Mutational analysis of a minibinder against an Rrf2 family regulator

The target was an Rrf2 family transcriptional regulator from Candidatus Saccharibacteria, possibly represented here by only one domain. Its site consisted largely of loops, spanning Asn29 to Pro32, Glu65, Lys69 and Ala75 to Leu80, together with Val73 and Leu74 in a strand and the helical residues Gln142 and Asp146. All structures and binding outcomes described here were computational predictions, and none came from an assay.

Target sequence: MDDWSIVPVRLSTATEQACCILALIASRNLSPITNAELSERMAVSPSYLAKITRRLVVAELISSEPGAKGGFVLARPMRLITLLMVVEAIEGDEPFFQPAGIVERVFKNRRRAVEKGMSVVQEKMHEAELAWRRSLSSVTIQEIIDDALKGEML

Starting binder sequence: LTPRDRLEIRLYERGRARHFRLMRKAEAGGLTPRERRWVERFRAVAFGSDPIDHVAEFAALLRA

This is the structural model for those sequences.
């Protein structure tokens, strides 16, 4: 039980569900899709679904159309929605590595060595984070859907 | 997002609003052939994969 609390960053299932929501909305050709229909299609409660769609609205990836025939539509073309945008809408954009100063407190008599070592750790953590973000920003939801459909009939 | 991307989003939003009005008109009594072609073209620009100038295409649609 305690071991999984030290696992590196793990994206939630909500990110996968958000991608699914975007694909469902896109498949409607600008006809709004209701929270009830999304809840049915995804087999999740309306209250859980609302948490995900609210994040997507705040991130300006989807928009809510009012009225009895309303529901969700894309807020921008799929070419302008990167996978990184979806991940950040759900998971946030805080830095991965936020040290608390523990090593500095434990090794007070070794301040220069600790500072040098921690500088290297922070540099490598930052480089890894940037590479991860570059990878996710290099693909759009449009490209993912297009690639998926090339192998199958529409 | 680049300034041109933001312009594309604004034009898309305006086109989406017209598309929504046309869908209500379609339910009430149908669309003219011109209106049907507009709807089809707007969807193609918004969701298609063709390499086009999206800003120019949305702008042309909104002028029509």
């Amino acid at each position: 039980m305690d071991d999984w609390s030290i696992v590196p960053v793990r994206l939630s299932t909500a990110t996968e569900q958000a991608c699914c929501i975007l694909a469902l909305i896109a498949s409607r050709n600008l006809s709004p899709i209701t929270n009830a229909e999304l809840s049915e299609r995804m087999a999740v409660s309306p209250s859980y679904l609302a948490k995900i769609t609210r994040r997507l609205v705040v991130a300006e990836l989807i928009s809510s159309e009012p009225g009895a025939k309303g529901g969700f539509v894309l807020a921008r073309p799929m070419r302008l929605i990167t996978l990184l945008m979806v991940v950040e809408a759900i998971e946030g954009d805080e830095p991965f590595f936020q040290p608390a100063g523990i090593v500095e407190r434990v090794f007070k008599n070794r301040r220069r060595a600790v500072e040098k070592g921690m500088s290297v750790v922070q540099e490598k953590m930052h480089e890894a984070e940037l590479a991860w973000r570059r990878s996710l920003s290099s693909v759009t939801i449009q490209e993912i859907i297009d690639d998926a459909l090339k192998g199958e009939m529409l | 997002l680049t300034p041109r991307d933001r312009l594309e989003i604004r034009l898309y939003e305006r086109g989406r609003a017209r598309h929504f009005r046309l869908m209500r008109k379609a339910e009430a009594g149908g669309l003219t052939p011109r209106e049907r072609r507009w709807v089809e073209r707007f969807r193609a620009v918004a969701f298609g994969s063709d390499p086009i100038d999206h800003v120019a295409e949305f702008a042309a649609l909104l002028r029509a």

The 64-residue binder formed three helices. Each variant was made from, and compared with, the reference, meaning the best design up to that point, initially the starting binder.

With Ser49 to Trp in a loop and His54 to Asp in helix 3, the binder was predicted to bind about as well as before. Trp49 gave up the serine's hydrogen bond to target Asp146 and only grazed target Leu149, while Asp54 lost the histidine's packing and hydrogen bond with target Arg79. New packing by binder Phe20 may have compensated. The reference was unchanged.

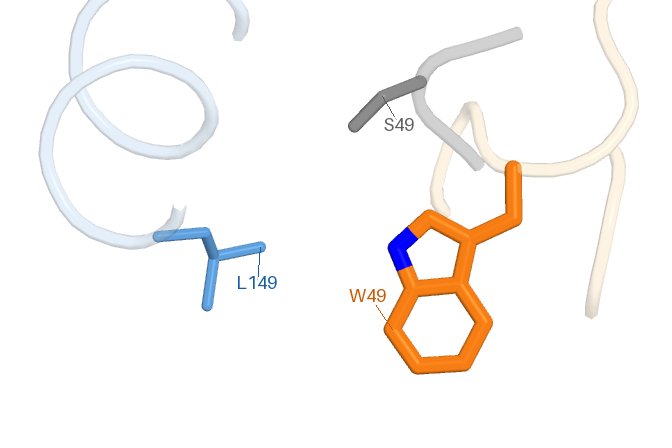
Ser49 to Trp near target Leu149, with the old binder overlaid on the new pose; old side chains are gray, new ones orange and target residues blue. These views use one predicted model apiece and draw its polar contacts as dashes; only those that persist from model to model count as bonds in the text.

Glu27 to Tyr in helix 1, with Ala46 to Leu in helix 2, lowered predicted binding. Tyr27 made no stable contact, where the glutamate had brushed target Lys69. Leu46 packed against target Leu30 and Pro77, but binder Arg16 lost its contact with Leu30 and binder Ser49 its bond to target Asp146. The larger side chain may have displaced its neighbors, and the pair was discarded.

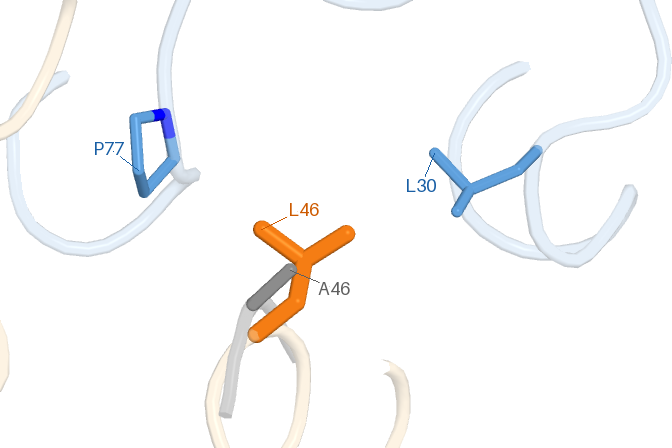
Ala46 to Leu beside target Leu30 and Pro77.

Arg16 to Tyr in helix 1 and Phe47 to Asn in helix 2 together left predicted binding no different. Tyr16 preserved packing against target Leu30 and Val73, but exchanged a salt bridge with target Glu65 for packing, and hydrogen-bonded to the target backbone at Leu30 instead of Leu74. Asn47 replaced aromatic packing with a hydrogen bond to target Asn29. Neither mutation was retained.

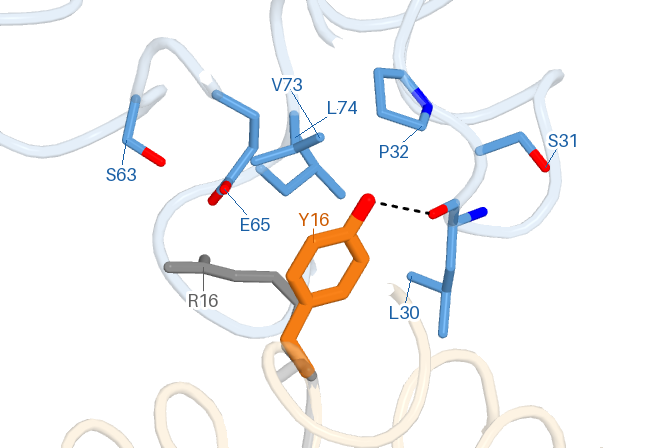
Arg16 to Tyr among target Leu30, Glu65, Val73 and Leu74.

With Arg16 to Met alone, the binder was expected to bind much as before. Methionine lay against target Leu30 and Val73 without the arginine's polar bonds, and binder Phe20 gained contact with target Glu65 and Val73. The charge at position 16 thus appeared dispensable, but the reference stood.

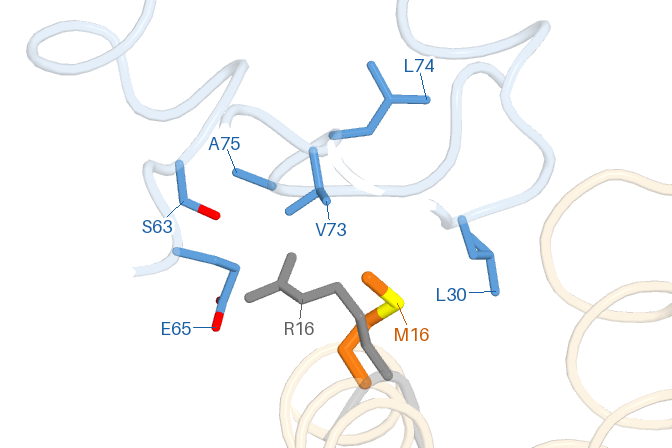
Arg16 to Met beside target Leu30, Glu65 and Val73.

Relative to the reference, Phe20 to Leu in helix 1, combined with Phe47 to Asn, strengthened the predicted interaction. Phe20 had only skimmed target Pro32, whereas the more flexible leucine settled against both Pro32 and Glu65. Asn47 again bonded to target Asn29, a natural pairing of amides. Neither mutation was tested alone, so the gain belonged to the pair, and this variant became the reference.

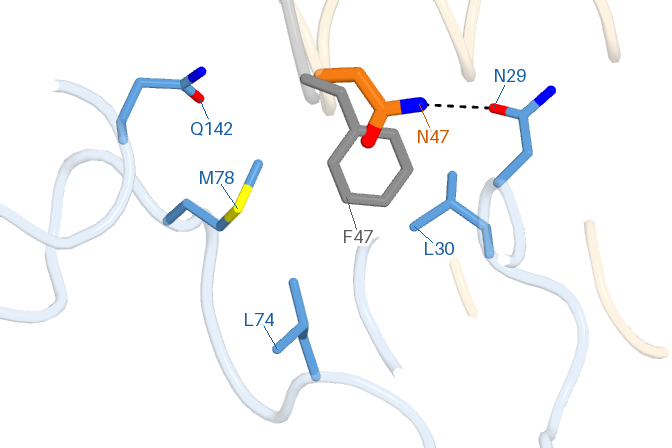
Phe47 to Asn near target Asn29 and Leu30.

As for Glu27 to Pro, the binder ended up with similar predicted affinity. In the new reference Glu27 formed a salt bridge with target Lys69, which proline scarcely reached. The bridge probably contributed little, as is common for exposed ion pairs. Glutamate was kept.

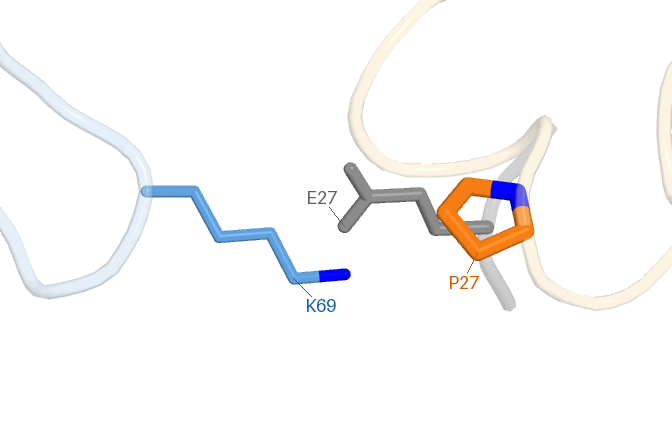
Glu27 to Pro near target Lys69.

His19 to Tyr in helix 1, together with His54 to Lys, reduced predicted binding. Tyr19 rested on target Leu30 as the histidine had, but Lys54 lost the hydrogen bond and most of the contact with target Arg79, possibly through repulsion of like charges. Binder Arg43 also lost its bond to the backbone of target Asn29. The cause could not be assigned to either mutation, and both were dropped.

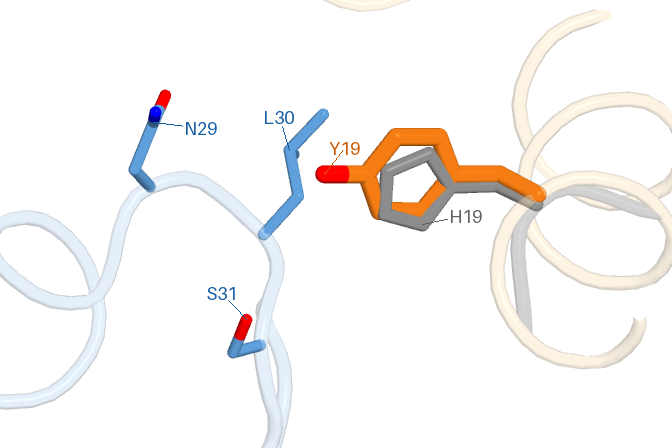
His19 to Tyr beside target Asn29, Leu30 and Ser31.

Arg16 to Asp with Glu27 to Leu made predicted binding far weaker. No reliable pose emerged to show what replaced the contacts of Arg16 with target Val73 and Leu74, or the Glu27 salt bridge. Since proline had been tolerated at position 27, the likelier cause was a short, acidic side chain facing nonpolar surface near target Glu65. The variant was rejected.

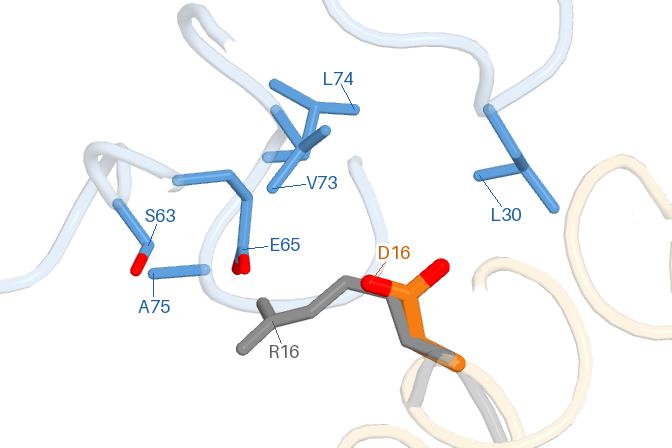
Arg16 to Asp, overlaid on the earlier design's pose, near target Leu30, Glu65 and Val73.

With Tyr12 to Ile and Glu13 to Gln, both in helix 1, the binder was expected to bind far less avidly. Tyr12 had covered target Leu30 and Leu74 through Pro77 while hydrogen-bonding to the Leu74 backbone, but isoleucine reached only Pro77. Position 13 remained at the fringe of target Ala75 in both forms, which pointed to the lost tyrosine as the probable cause. Neither mutation was kept.

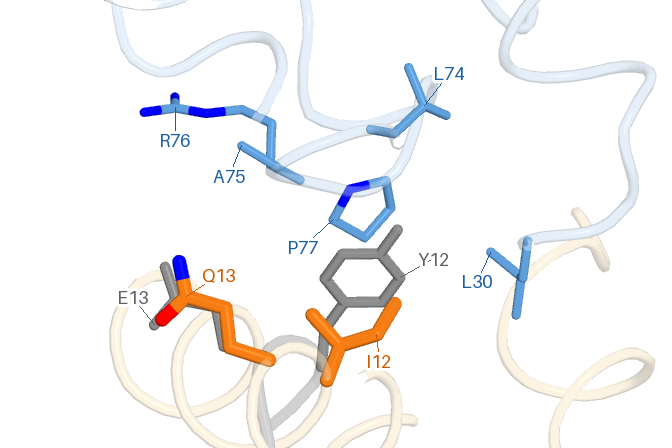
Tyr12 to Ile and Glu13 to Gln near target Leu30 and Leu74 through Pro77.

Relative to the reference, Gly48 to Asn made the modelled interaction neither stronger nor weaker. This loop position had only glancing contact with target Arg79 before and after, and asparagine formed no new bond. Glycine remained.

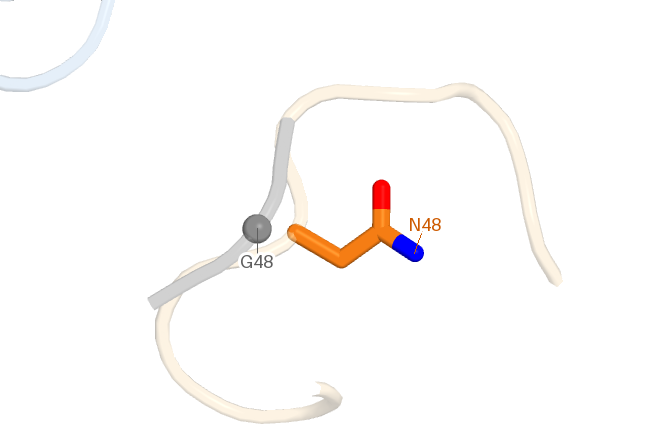
Gly48 to Asn, with no target residue close enough to be drawn.

As for Leu1 to Gln at the N terminus and Met23 to Leu in helix 1, the binder ended up with better predicted binding. Gln1 traded packing against target Met85 for a hydrogen bond to target Arg76, plausibly suiting an exposed chain end. Leu23 made firm contact with target Ser31, which methionine had only brushed. Their contributions were not separated, and both entered the reference.

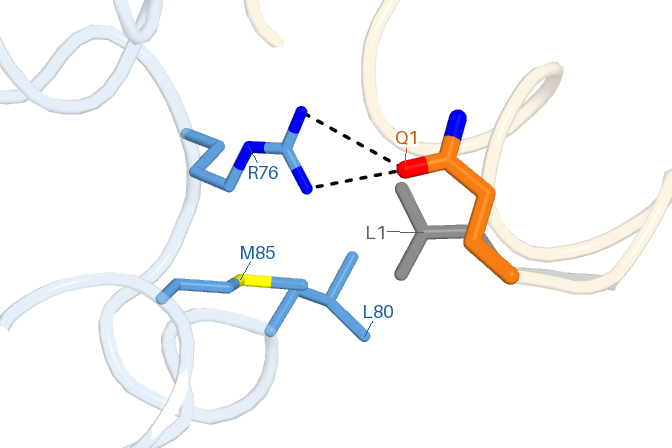
Leu1 to Gln near target Arg76, Leu80 and Met85.

Glu8 to Ser and Ile9 to Pro, both in helix 1, sharply lowered predicted binding, and the complex could not be modelled with confidence. Glu8 had formed a salt bridge with target Arg79, Ile9 had packed against target Arg76, and both had contacted target Leu80. Serine was probably too short to substitute, and proline may have disrupted the helix. Both were discarded.

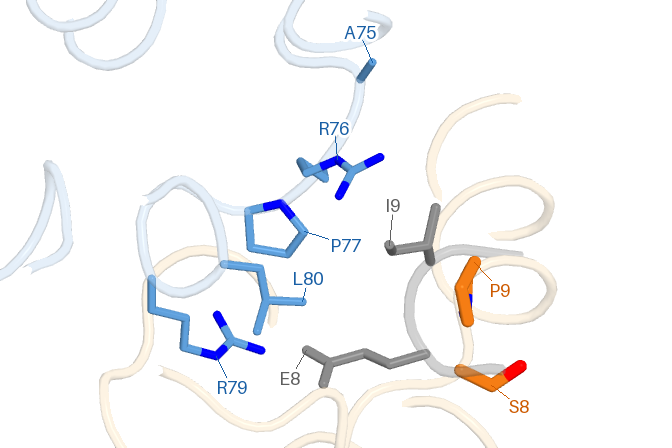
Glu8 to Ser and Ile9 to Pro near target Arg76, Arg79 and Leu80.

Arg16 to Met, made in the updated reference, rendered predicted binding stronger. The arginine here contacted target Val73 and the Leu74 backbone but no longer Leu30 or Glu65, so methionine sacrificed no salt bridge and restored packing against Leu30. Binder His19 also gained a bond to the backbone of target Leu30, and binder Glu8 reached target Pro77. The intervening mutations had apparently made a previously neutral substitution favorable, and it was carried forward.

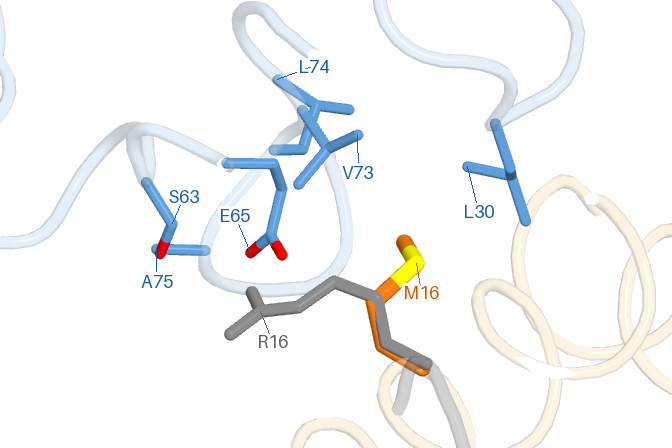
Arg16 to Met beside target Leu30, Val73 and Leu74.

With Ala46 to Ile, the binder was expected to bind much less avidly. Isoleucine pressed against target Leu30, which alanine had only grazed, but binder Met16, Arg43 and Ser49 lost contacts with target Val73, Ser31 and Gln142, respectively. Taken with the earlier leucine variant, this suggested little room for bulk at position 46. Alanine was retained.

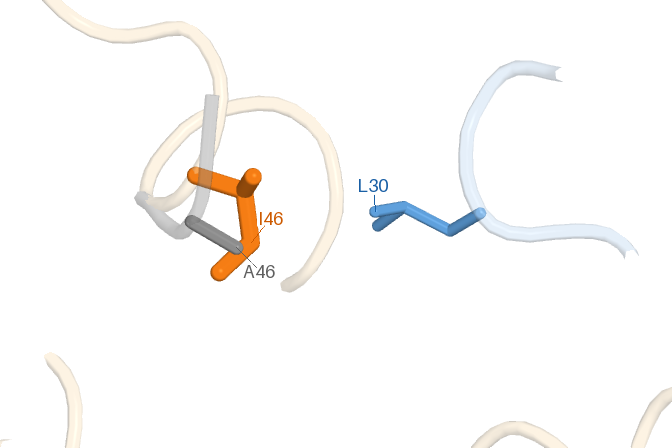
Ala46 to Ile beside target Leu30.

Relative to the reference, Glu8 to Tyr weakened the predicted interaction. Tyrosine maintained packing against target Pro77 and Leu80, but replaced the salt bridge to target Arg79 with packing and a hydrogen bond. Charge pairing seemed to matter more here than added surface, and the glutamate stayed.

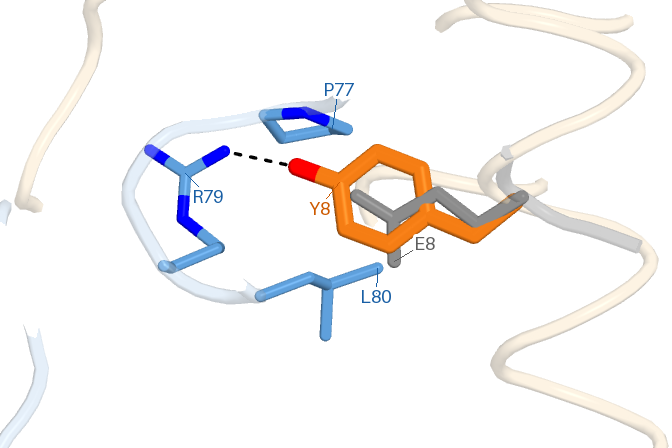
Glu8 to Tyr among target Pro77, Arg79 and Leu80.

As for Arg43 to Asn in helix 2, the binder ended up with poorer predicted binding. Asn43 still contacted target Asn29 and Leu30 but lacked the arginine's hydrogen bond to target Ser31. It gained a bond to the Asn29 side chain while binder Asn47 lost its own, suggesting competition for the same partner. The mutation was not adopted.

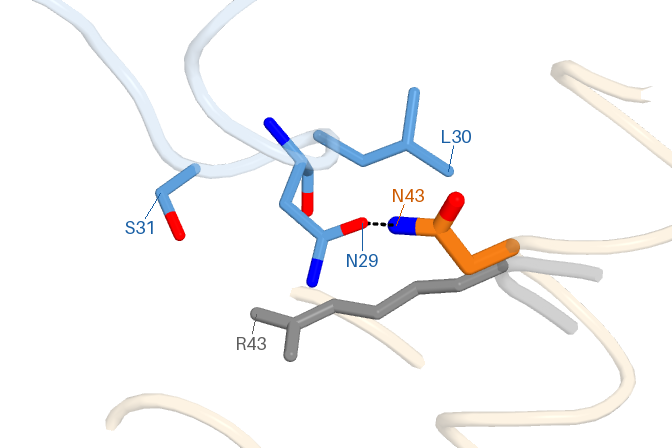
Arg43 to Asn beside target Asn29, Leu30 and Ser31.

The best design carried Leu1 to Gln, Arg16 to Met, Phe20 to Leu, Met23 to Leu and Phe47 to Asn. It was predicted to bind far better than the starting binder, with a confidently modelled interface.

Final binder sequence: QTPRDRLEIRLYERGMARHLRLLRKAEAGGLTPRERRWVERFRAVANGSDPIDHVAEFAALLRA

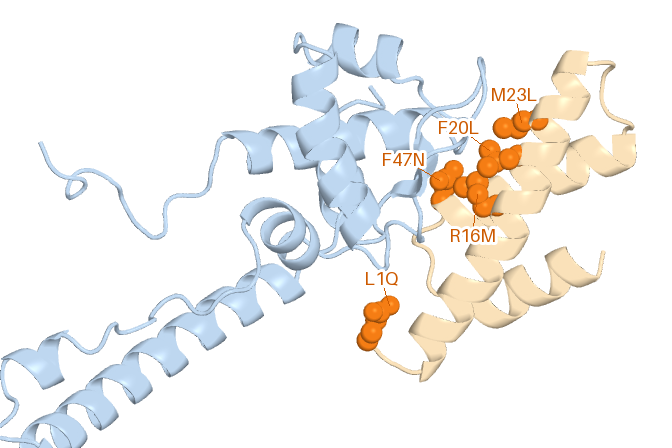
The final complex, with the target pale blue, the binder pale orange and side chains differing from the start as orange spheres.

Overall, the predictions favored a binder whose first helix carried much of the interface. This meant an acidic residue at position 8 for target Arg79, a nonpolar one at 9 against target Arg76 and Leu80, and tyrosine at 12 across target Leu74 through Pro77. Methionine at 16 and leucines at 20 and 23 suited the surface formed by target Leu30, Ser31, Pro32 and Val73. From helix 2, the preferred design offered a long hydrogen-bond donor at 43 and an amide at 47 to the target's Asn29 loop, with a small residue at 46. Binder positions 27 and 48 appeared more permissive. The predictions argued against bulk at 46, loss of the charge at 8 and shortening of Arg43 and, less certainly because they were tested in pairs, against removal of Tyr12, proline at 9, aspartate at 16 and lysine at 54.